A tyrosine on a loop between helices marked the binding site on Cx9C motif-containing protein 4, a mitochondrial protein from a yeast. The starting design, a 93-residue minibinder, approached it with its third and fourth helices.

Target sequence: MSDEINETCKPQACAIQNCLMKNGYNESKCSYYIDELYKCCKKFYESNGSSASSVCCPKFNLLQLKLKQRELGQIDANLIDTKHG

Starting binder: MSIKELAEQVAEKLKALVKDKNNKQIKPIIDLLRELREQVTDPEHEKIVEAMLVVLRIQLRIIGPDDLPLDSSNPPFWSQIEYFISYLEKKLV

In silico complex, binder last:
Amino acid sequence: MSDEINETCKPQACAIQNCLMKNGYNESKCSYYIDELYKCCKKFYESNGSSASSVCCPKFNLLQLKLKQRELGQIDANLIDTKHG
Amino acid sequence: MSIKELAEQVAEKLKALVKDKNNKQIKPIIDLLRELREQVTDPEHEKIVEAMLVVLRIQLRIIGPDDLPLDSSNPPFWSQIEYFISYLEKKLV
Repeated sequence: MSDEINETCKPQACAIQNCLMKNGYNESKCSYYIDELYKCCKKFYESNGSSASSVCCPKFNLLQLKLKQRELGQIDANLIDTKHG
Repeated sequence: MSIKELAEQVAEKLKALVKDKNNKQIKPIIDLLRELREQVTDPEHEKIVEAMLVVLRIQLRIIGPDDLPLDSSNPPFWSQIEYFISYLEKKLV
């Protein structure tokens, strides 16, 4: 129990949930904010090392997978029901 | 389980989530919500159960299923969780 919980990227995490509320819980309309969270988390790990943690970020290995998927134009299938087109 | 029993269990687990704030708690709640979704027929209830699923599914899929503390000060997430608890208890229980 400590104040050591890392909340880096909290504004970006909050923005995703705000987007869902504003857009009828349509995940595909919130892709921008999901990308912004991943960018923030990438910077977090670059600054703090891959073994660091934030409650707002996926673990390093999962983040790398998500970044690669989004760089290749692939939509995160677990978040939206979108087919390759 | 009945709609009432499922709603009671989801509400109890959401209250535990508010208390314990551990990301690992989310998947069991999603599993119960999927069962509840299959049984509710009122369109209003269907919409709210789907909203609960989206909120929790996004949290789980973005962060992963790890045994990590949740951000205790994510007001949009926690305010929605509190609303869902109230809805379940007043409308489905």

That tyrosine, target Y25, lay against binder A51, V54, V55 and Q80. Nearby, the target offered hydrophobic I16 and L20 and acidic E27. Every structure and binding effect described here was computed, and none was measured.

The first round combined three binder changes: A to F at position 51, L to P at position 70 and P to V at position 76. Scoring placed the variant far below its parent, the best design so far, in predicted binding. A51 had rested on target Y25 and P76 on target Q17 and N18, while L70 had no regular partner. The variant could not be placed reliably, and no single change could be blamed.

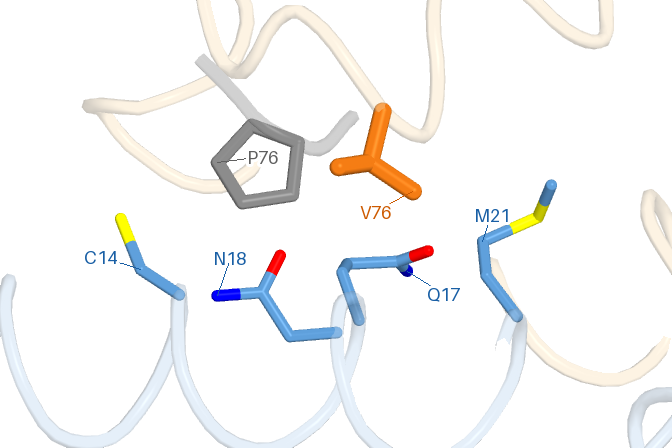
P to V at position 76, with the old side chain gray, the new one orange and target C14, Q17, N18 and M21 blue. The close-ups each come from a single predicted structure, whose polar contacts are dashed; the text goes by what most predictions agree on, which may be fewer bonds.

Given S to N at position 73, the model expected essentially unaltered binding. The loop serine had hydrogen-bonded to target K10, whereas asparagine simply lay against it, and binder L68 gained contact with target K59. The parent was kept.

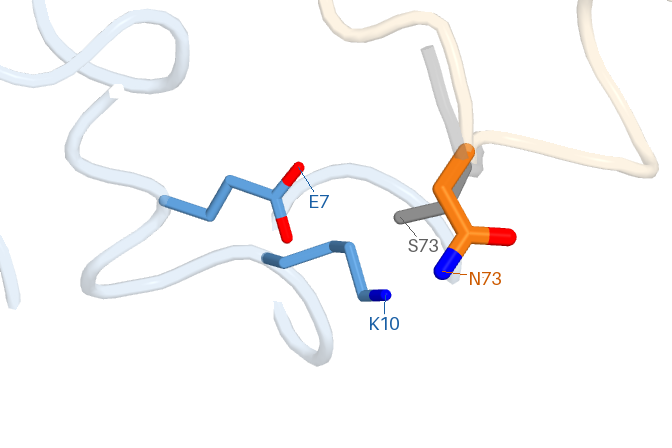
S to N at position 73, near target E7 and K10.

According to the model, S to Q at position 73 likely had little effect on binding. Glutamine leaned on target K10 and retained the backbone hydrogen bond, suggesting that this position accepted polar side chains of different lengths.

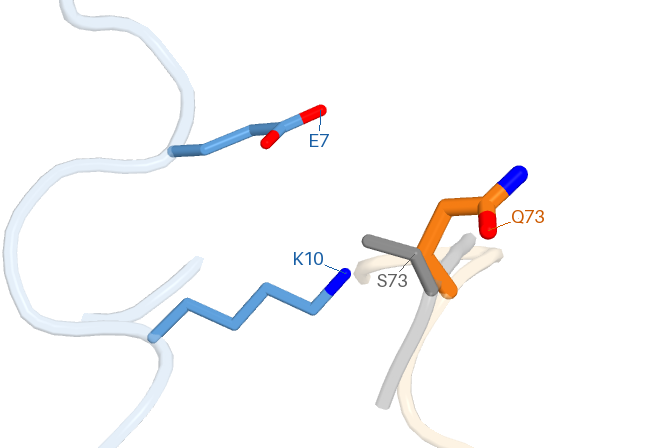
S to Q at position 73, near target E7 and K10.

The variant with P to E at position 75 was predicted to be the stronger binder, and became the parent. Neither residue engaged the target steadily, so direct contacts did not explain the gain. Glutamate may have suited the start of the fourth helix, where negative charge is generally favorable.

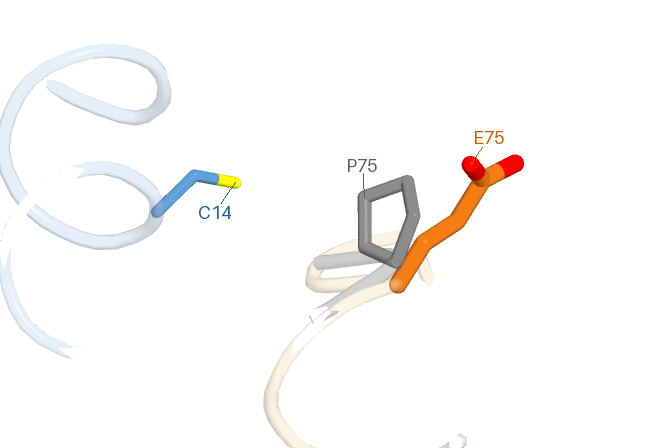
P to E at position 75, with target C14.

With V to N at position 55, the design was computed to bind far worse than the parent. This third-helix valine had packed against target Y25, and its replacement left no trustworthy model of the complex. A polar amide probably made a poor substitute for hydrocarbon beside the aromatic ring.

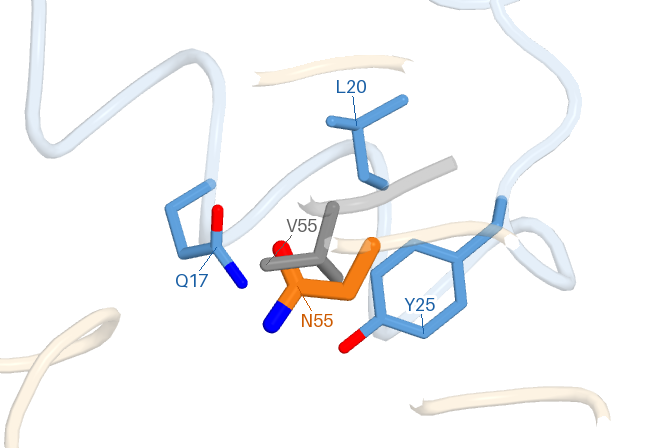
V to N at binder position 55, with target Q17, L20 and Y25.

Q to N at position 80 was predicted to reduce affinity. From the fourth helix, both amides hydrogen-bonded to target Q17 and Y25 and touched M21 and Y25. The contacts offered no explanation, although the shorter side chain may have reached its partners with poorer geometry.

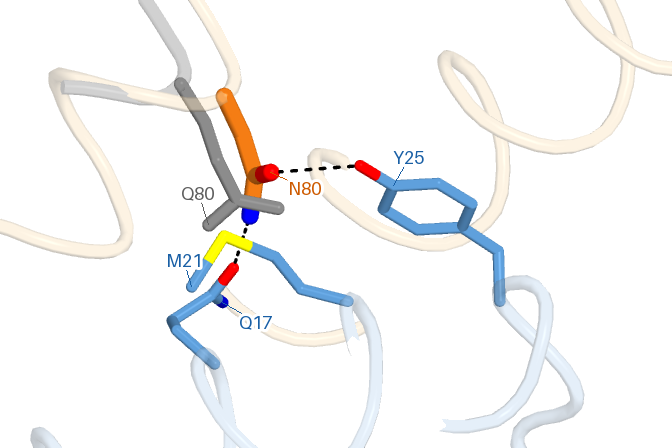
Q to N at position 80, with target Q17, M21 and Y25.

R to Q at position 34, R to N at position 61 and P to L at position 76 together put predicted binding far below the parent's. R34 had only grazed target D81, but R61 had formed a salt bridge with target E27, and P76 had fitted against target C14, Q17 and N18. No dependable arrangement emerged, leaving the individual effects unresolved.

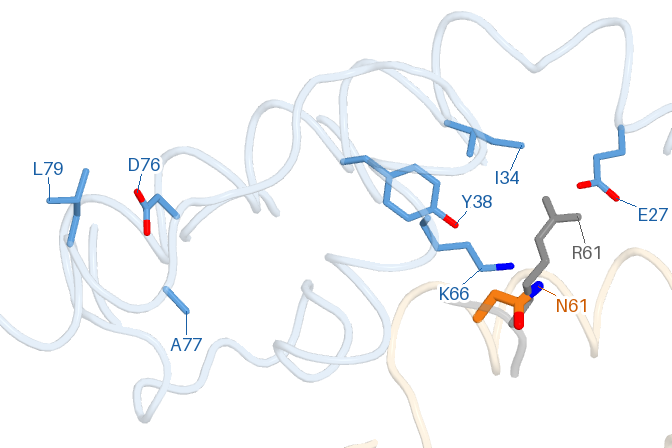
R to N at position 61, with target residues including E27, Y38 and K66.

Given R to L at position 57, the model expected greatly diminished binding. The third-helix arginine had paired with target E27, which uncharged leucine could not do, and the binder's placement became uncertain. Removing positive charge near that glutamate was a plausible cause.

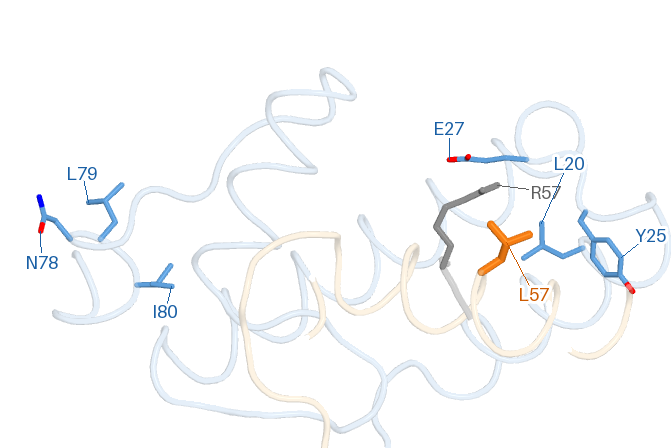
R to L at position 57, near target L20, Y25 and E27.

By the model's account, D to S at position 71 likely enhanced binding. The loop aspartate had touched target V55 and C56, but held its negative charge close to target E7. Serine hydrogen-bonded to E7 instead, apparently turning repulsion into attraction. Binder V54 also gained contact with target E27, and binder P69 with target V55. The change joined E75 in the parent.

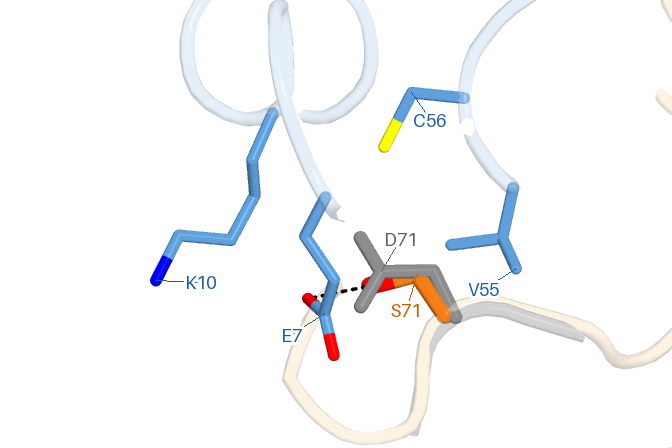
D to S at position 71, with target E7, K10, V55 and C56.

The next variant carried R to I at position 61, P to L at position 69 and Q to L at position 80, and was modelled as much the weaker binder. I61 kept a backbone hydrogen bond to target K66 but lost the E27 salt bridge. L69 scarcely reached target V55, and L80 lay on target M21 and Y25 without glutamine's hydrogen bonds. Hydrophobic contact seemingly could not repay the polar losses, though the changes were not separated.

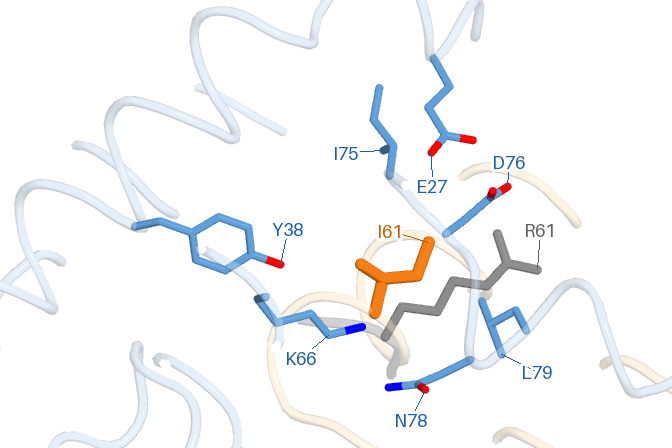
R to I at position 61, near target E27, K66, D76 and L79.

With E to K at position 50, the design was predicted to bind about as well as the parent, which was retained. Neither side chain held a contact from this third-helix position. Several contacts elsewhere disappeared, including the bridge from binder R57 to target E27, so that bridge alone probably did not explain the earlier cost of replacing R57.

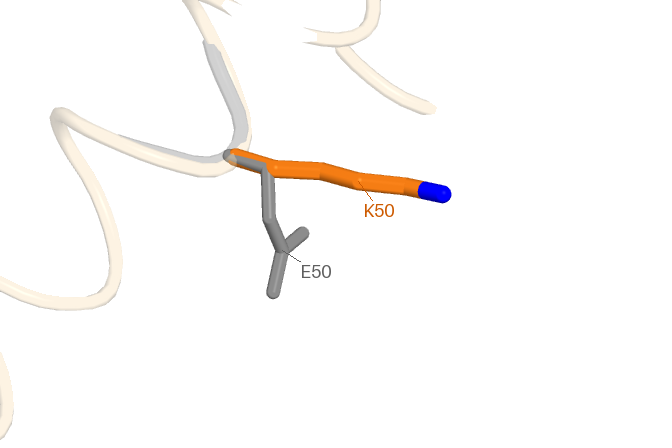
E to K at position 50, with no target residue near enough to draw.

R to K at position 61, L to F at position 70 and S to N at position 71 were together predicted to roughly preserve affinity. Lysine maintained the salt bridge to target E27 while giving up contacts with target K66 and L79, hinting that charge mattered most there. F70, like leucine, only brushed target V55, and N71 exchanged the bond to target E7 for contact with C56. None was carried forward.

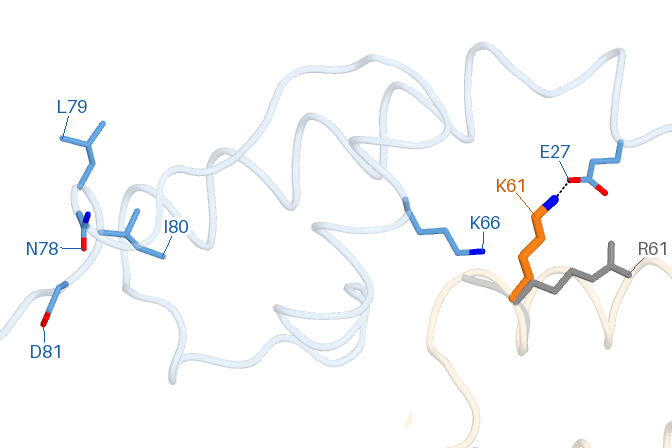
R to K at position 61, near target E27, K66 and L79.

Scoring of R to Q at position 37, V to A at position 54 and L to A at position 70 placed their combination below the parent in predicted binding. Positions 37 and 70 lost only marginal contacts. V54 had spanned target L20, Y25 and E27, whereas alanine reached Y25 alone, and polar links from binder R57, D66 and Q80 also lapsed. An underfilled position 54 was a reasonable, unproven explanation.

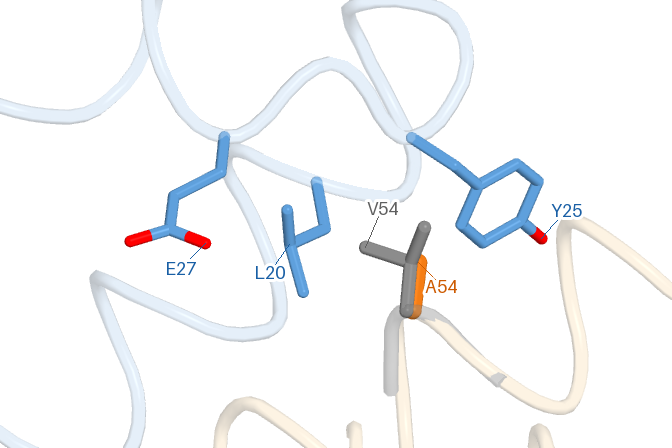
V to A at position 54, with target L20, Y25 and E27.

Given V to H at position 54, the model expected diminished binding. Histidine hardly met target Y25 and lost valine's other partners, while binder I62 shifted from target L37 to I34 and Y38. Taken with the alanine variant, this suggested a space suited to a medium-sized nonpolar group.

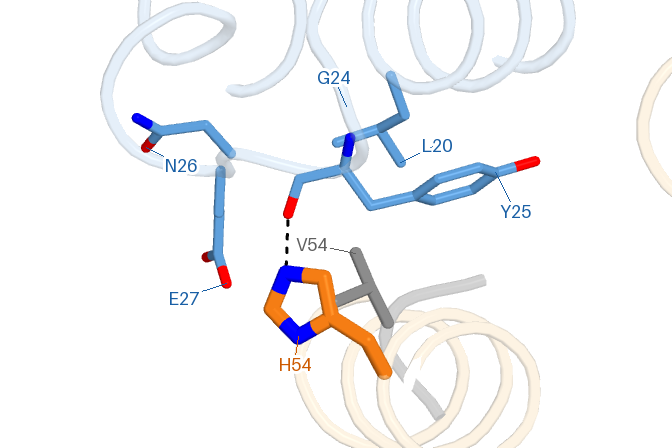
V to H at position 54, near target L20, Y25 and E27.

The model indicated that F to V at position 77 likely weakened binding severely. The fourth-helix phenylalanine had lain against target Q17, and with valine no convincing bound position was found. Valine offers less surface and is less favorable in helices, and either property could have contributed.

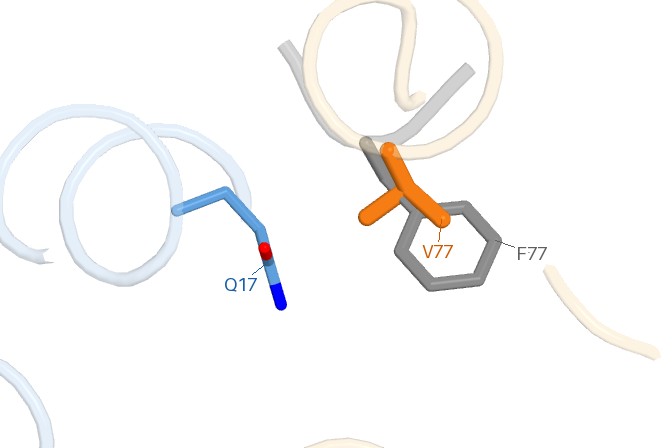
F to V at position 77, beside target Q17.

Built from the same parent, the variant with F to R at position 77 was predicted to be by far the weaker binder. Again the complex could not be modelled with confidence. A long, charged side chain apparently could not replace the ring against target Q17.

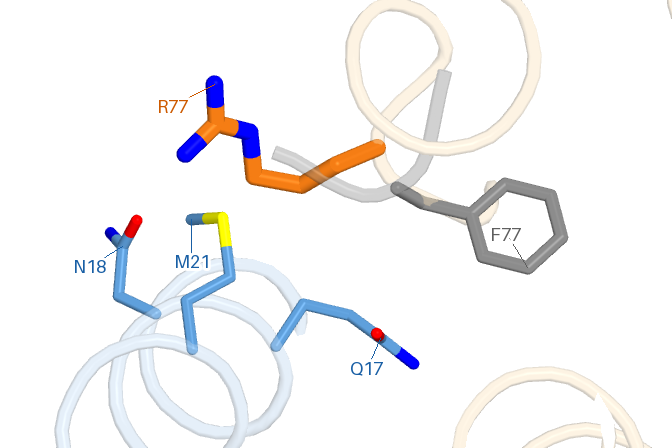
F to R at position 77, laid onto the parent's pose beside target Q17.

With V to A at position 55, R to Y at position 61 and F to Y at position 77, the design was a far worse binder in the prediction. A55 still touched target Y25, and Y77 target Q17. Y61 gained a hydrogen bond to target R70 but lost the E27 salt bridge, and binder Q80 lost its bond to target Q17. Charge loss at position 61 again accompanied a large decline, though never in isolation.

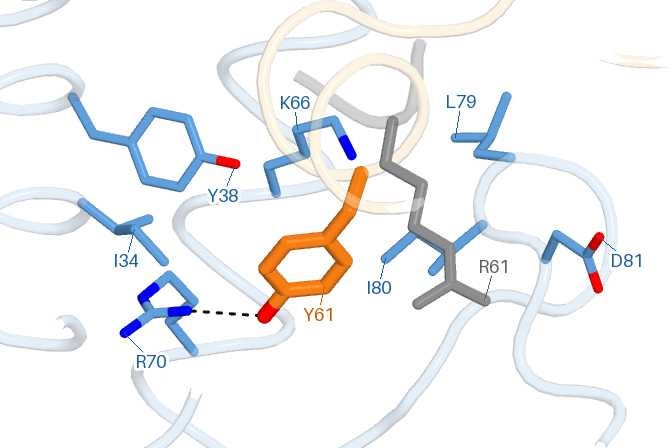
R to Y at position 61, near target Y38, K66 and R70.

I to T at position 58, I to Q at position 63 and S to N at position 73 were together predicted to enhance affinity, and all were kept. In the third helix, I58 had touched target L20 and I34; threonine retained L20 and hydrogen-bonded to E27. I63 had rested on target C56 and C57; glutamine stayed against C57 and bonded to the backbone of target V55 and C57. N73 kept serine's bond to target E7 but merely packed against K10. Since N73 alone had been neutral in an earlier parent, the helix changes seemed the likelier contributors, although neither was isolated.

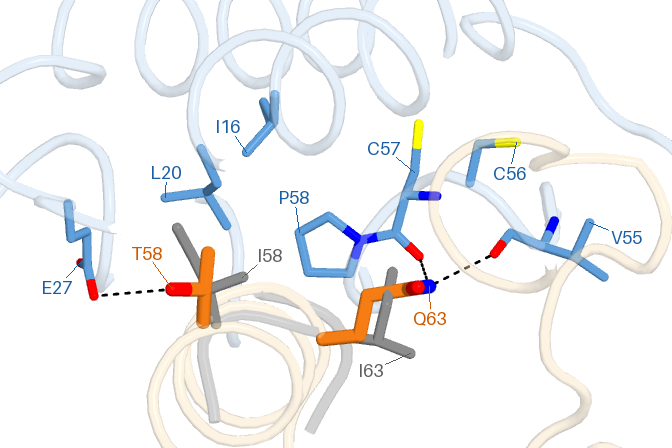
I to Q at position 63 and I to T at position 58, near target L20, E27, V55 and C57.

This design was the best overall, carrying T58, Q63, S71, N73 and E75, and was predicted to bind far better than the start.

Final binder: MSIKELAEQVAEKLKALVKDKNNKQIKPIIDLLRELREQVTDPEHEKIVEAMLVVLRTQLRIQGPDDLPLSSNNEPFWSQIEYFISYLEKKLV

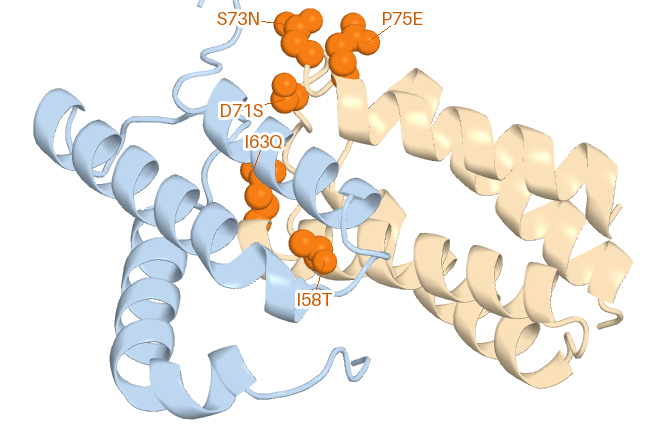
The final complex, with the target pale blue, the binder pale orange and side chains differing from the start as orange spheres.

The predictions favored a binder that met target L20 and Y25 with compact nonpolar groups, especially valines at positions 54 and 55. They also favored phenylalanine at 77 against target Q17, and glutamine at 80 bridging Q17 and Y25. Target E27 appeared best served by arginine at 57 and a positive side chain at 61. A hydroxyl at 58 and an amide at 63 that reached the target backbone were favored in combination. Position 71 preferred a neutral polar residue, position 75 preferred glutamate to proline, and position 73 tolerated serine or either amide. The same predictions argued against negative charge beside target E7, polar replacements for the valines, a shorter amide at 80, loss of the ring at 77, and removal of positive charge around target E27.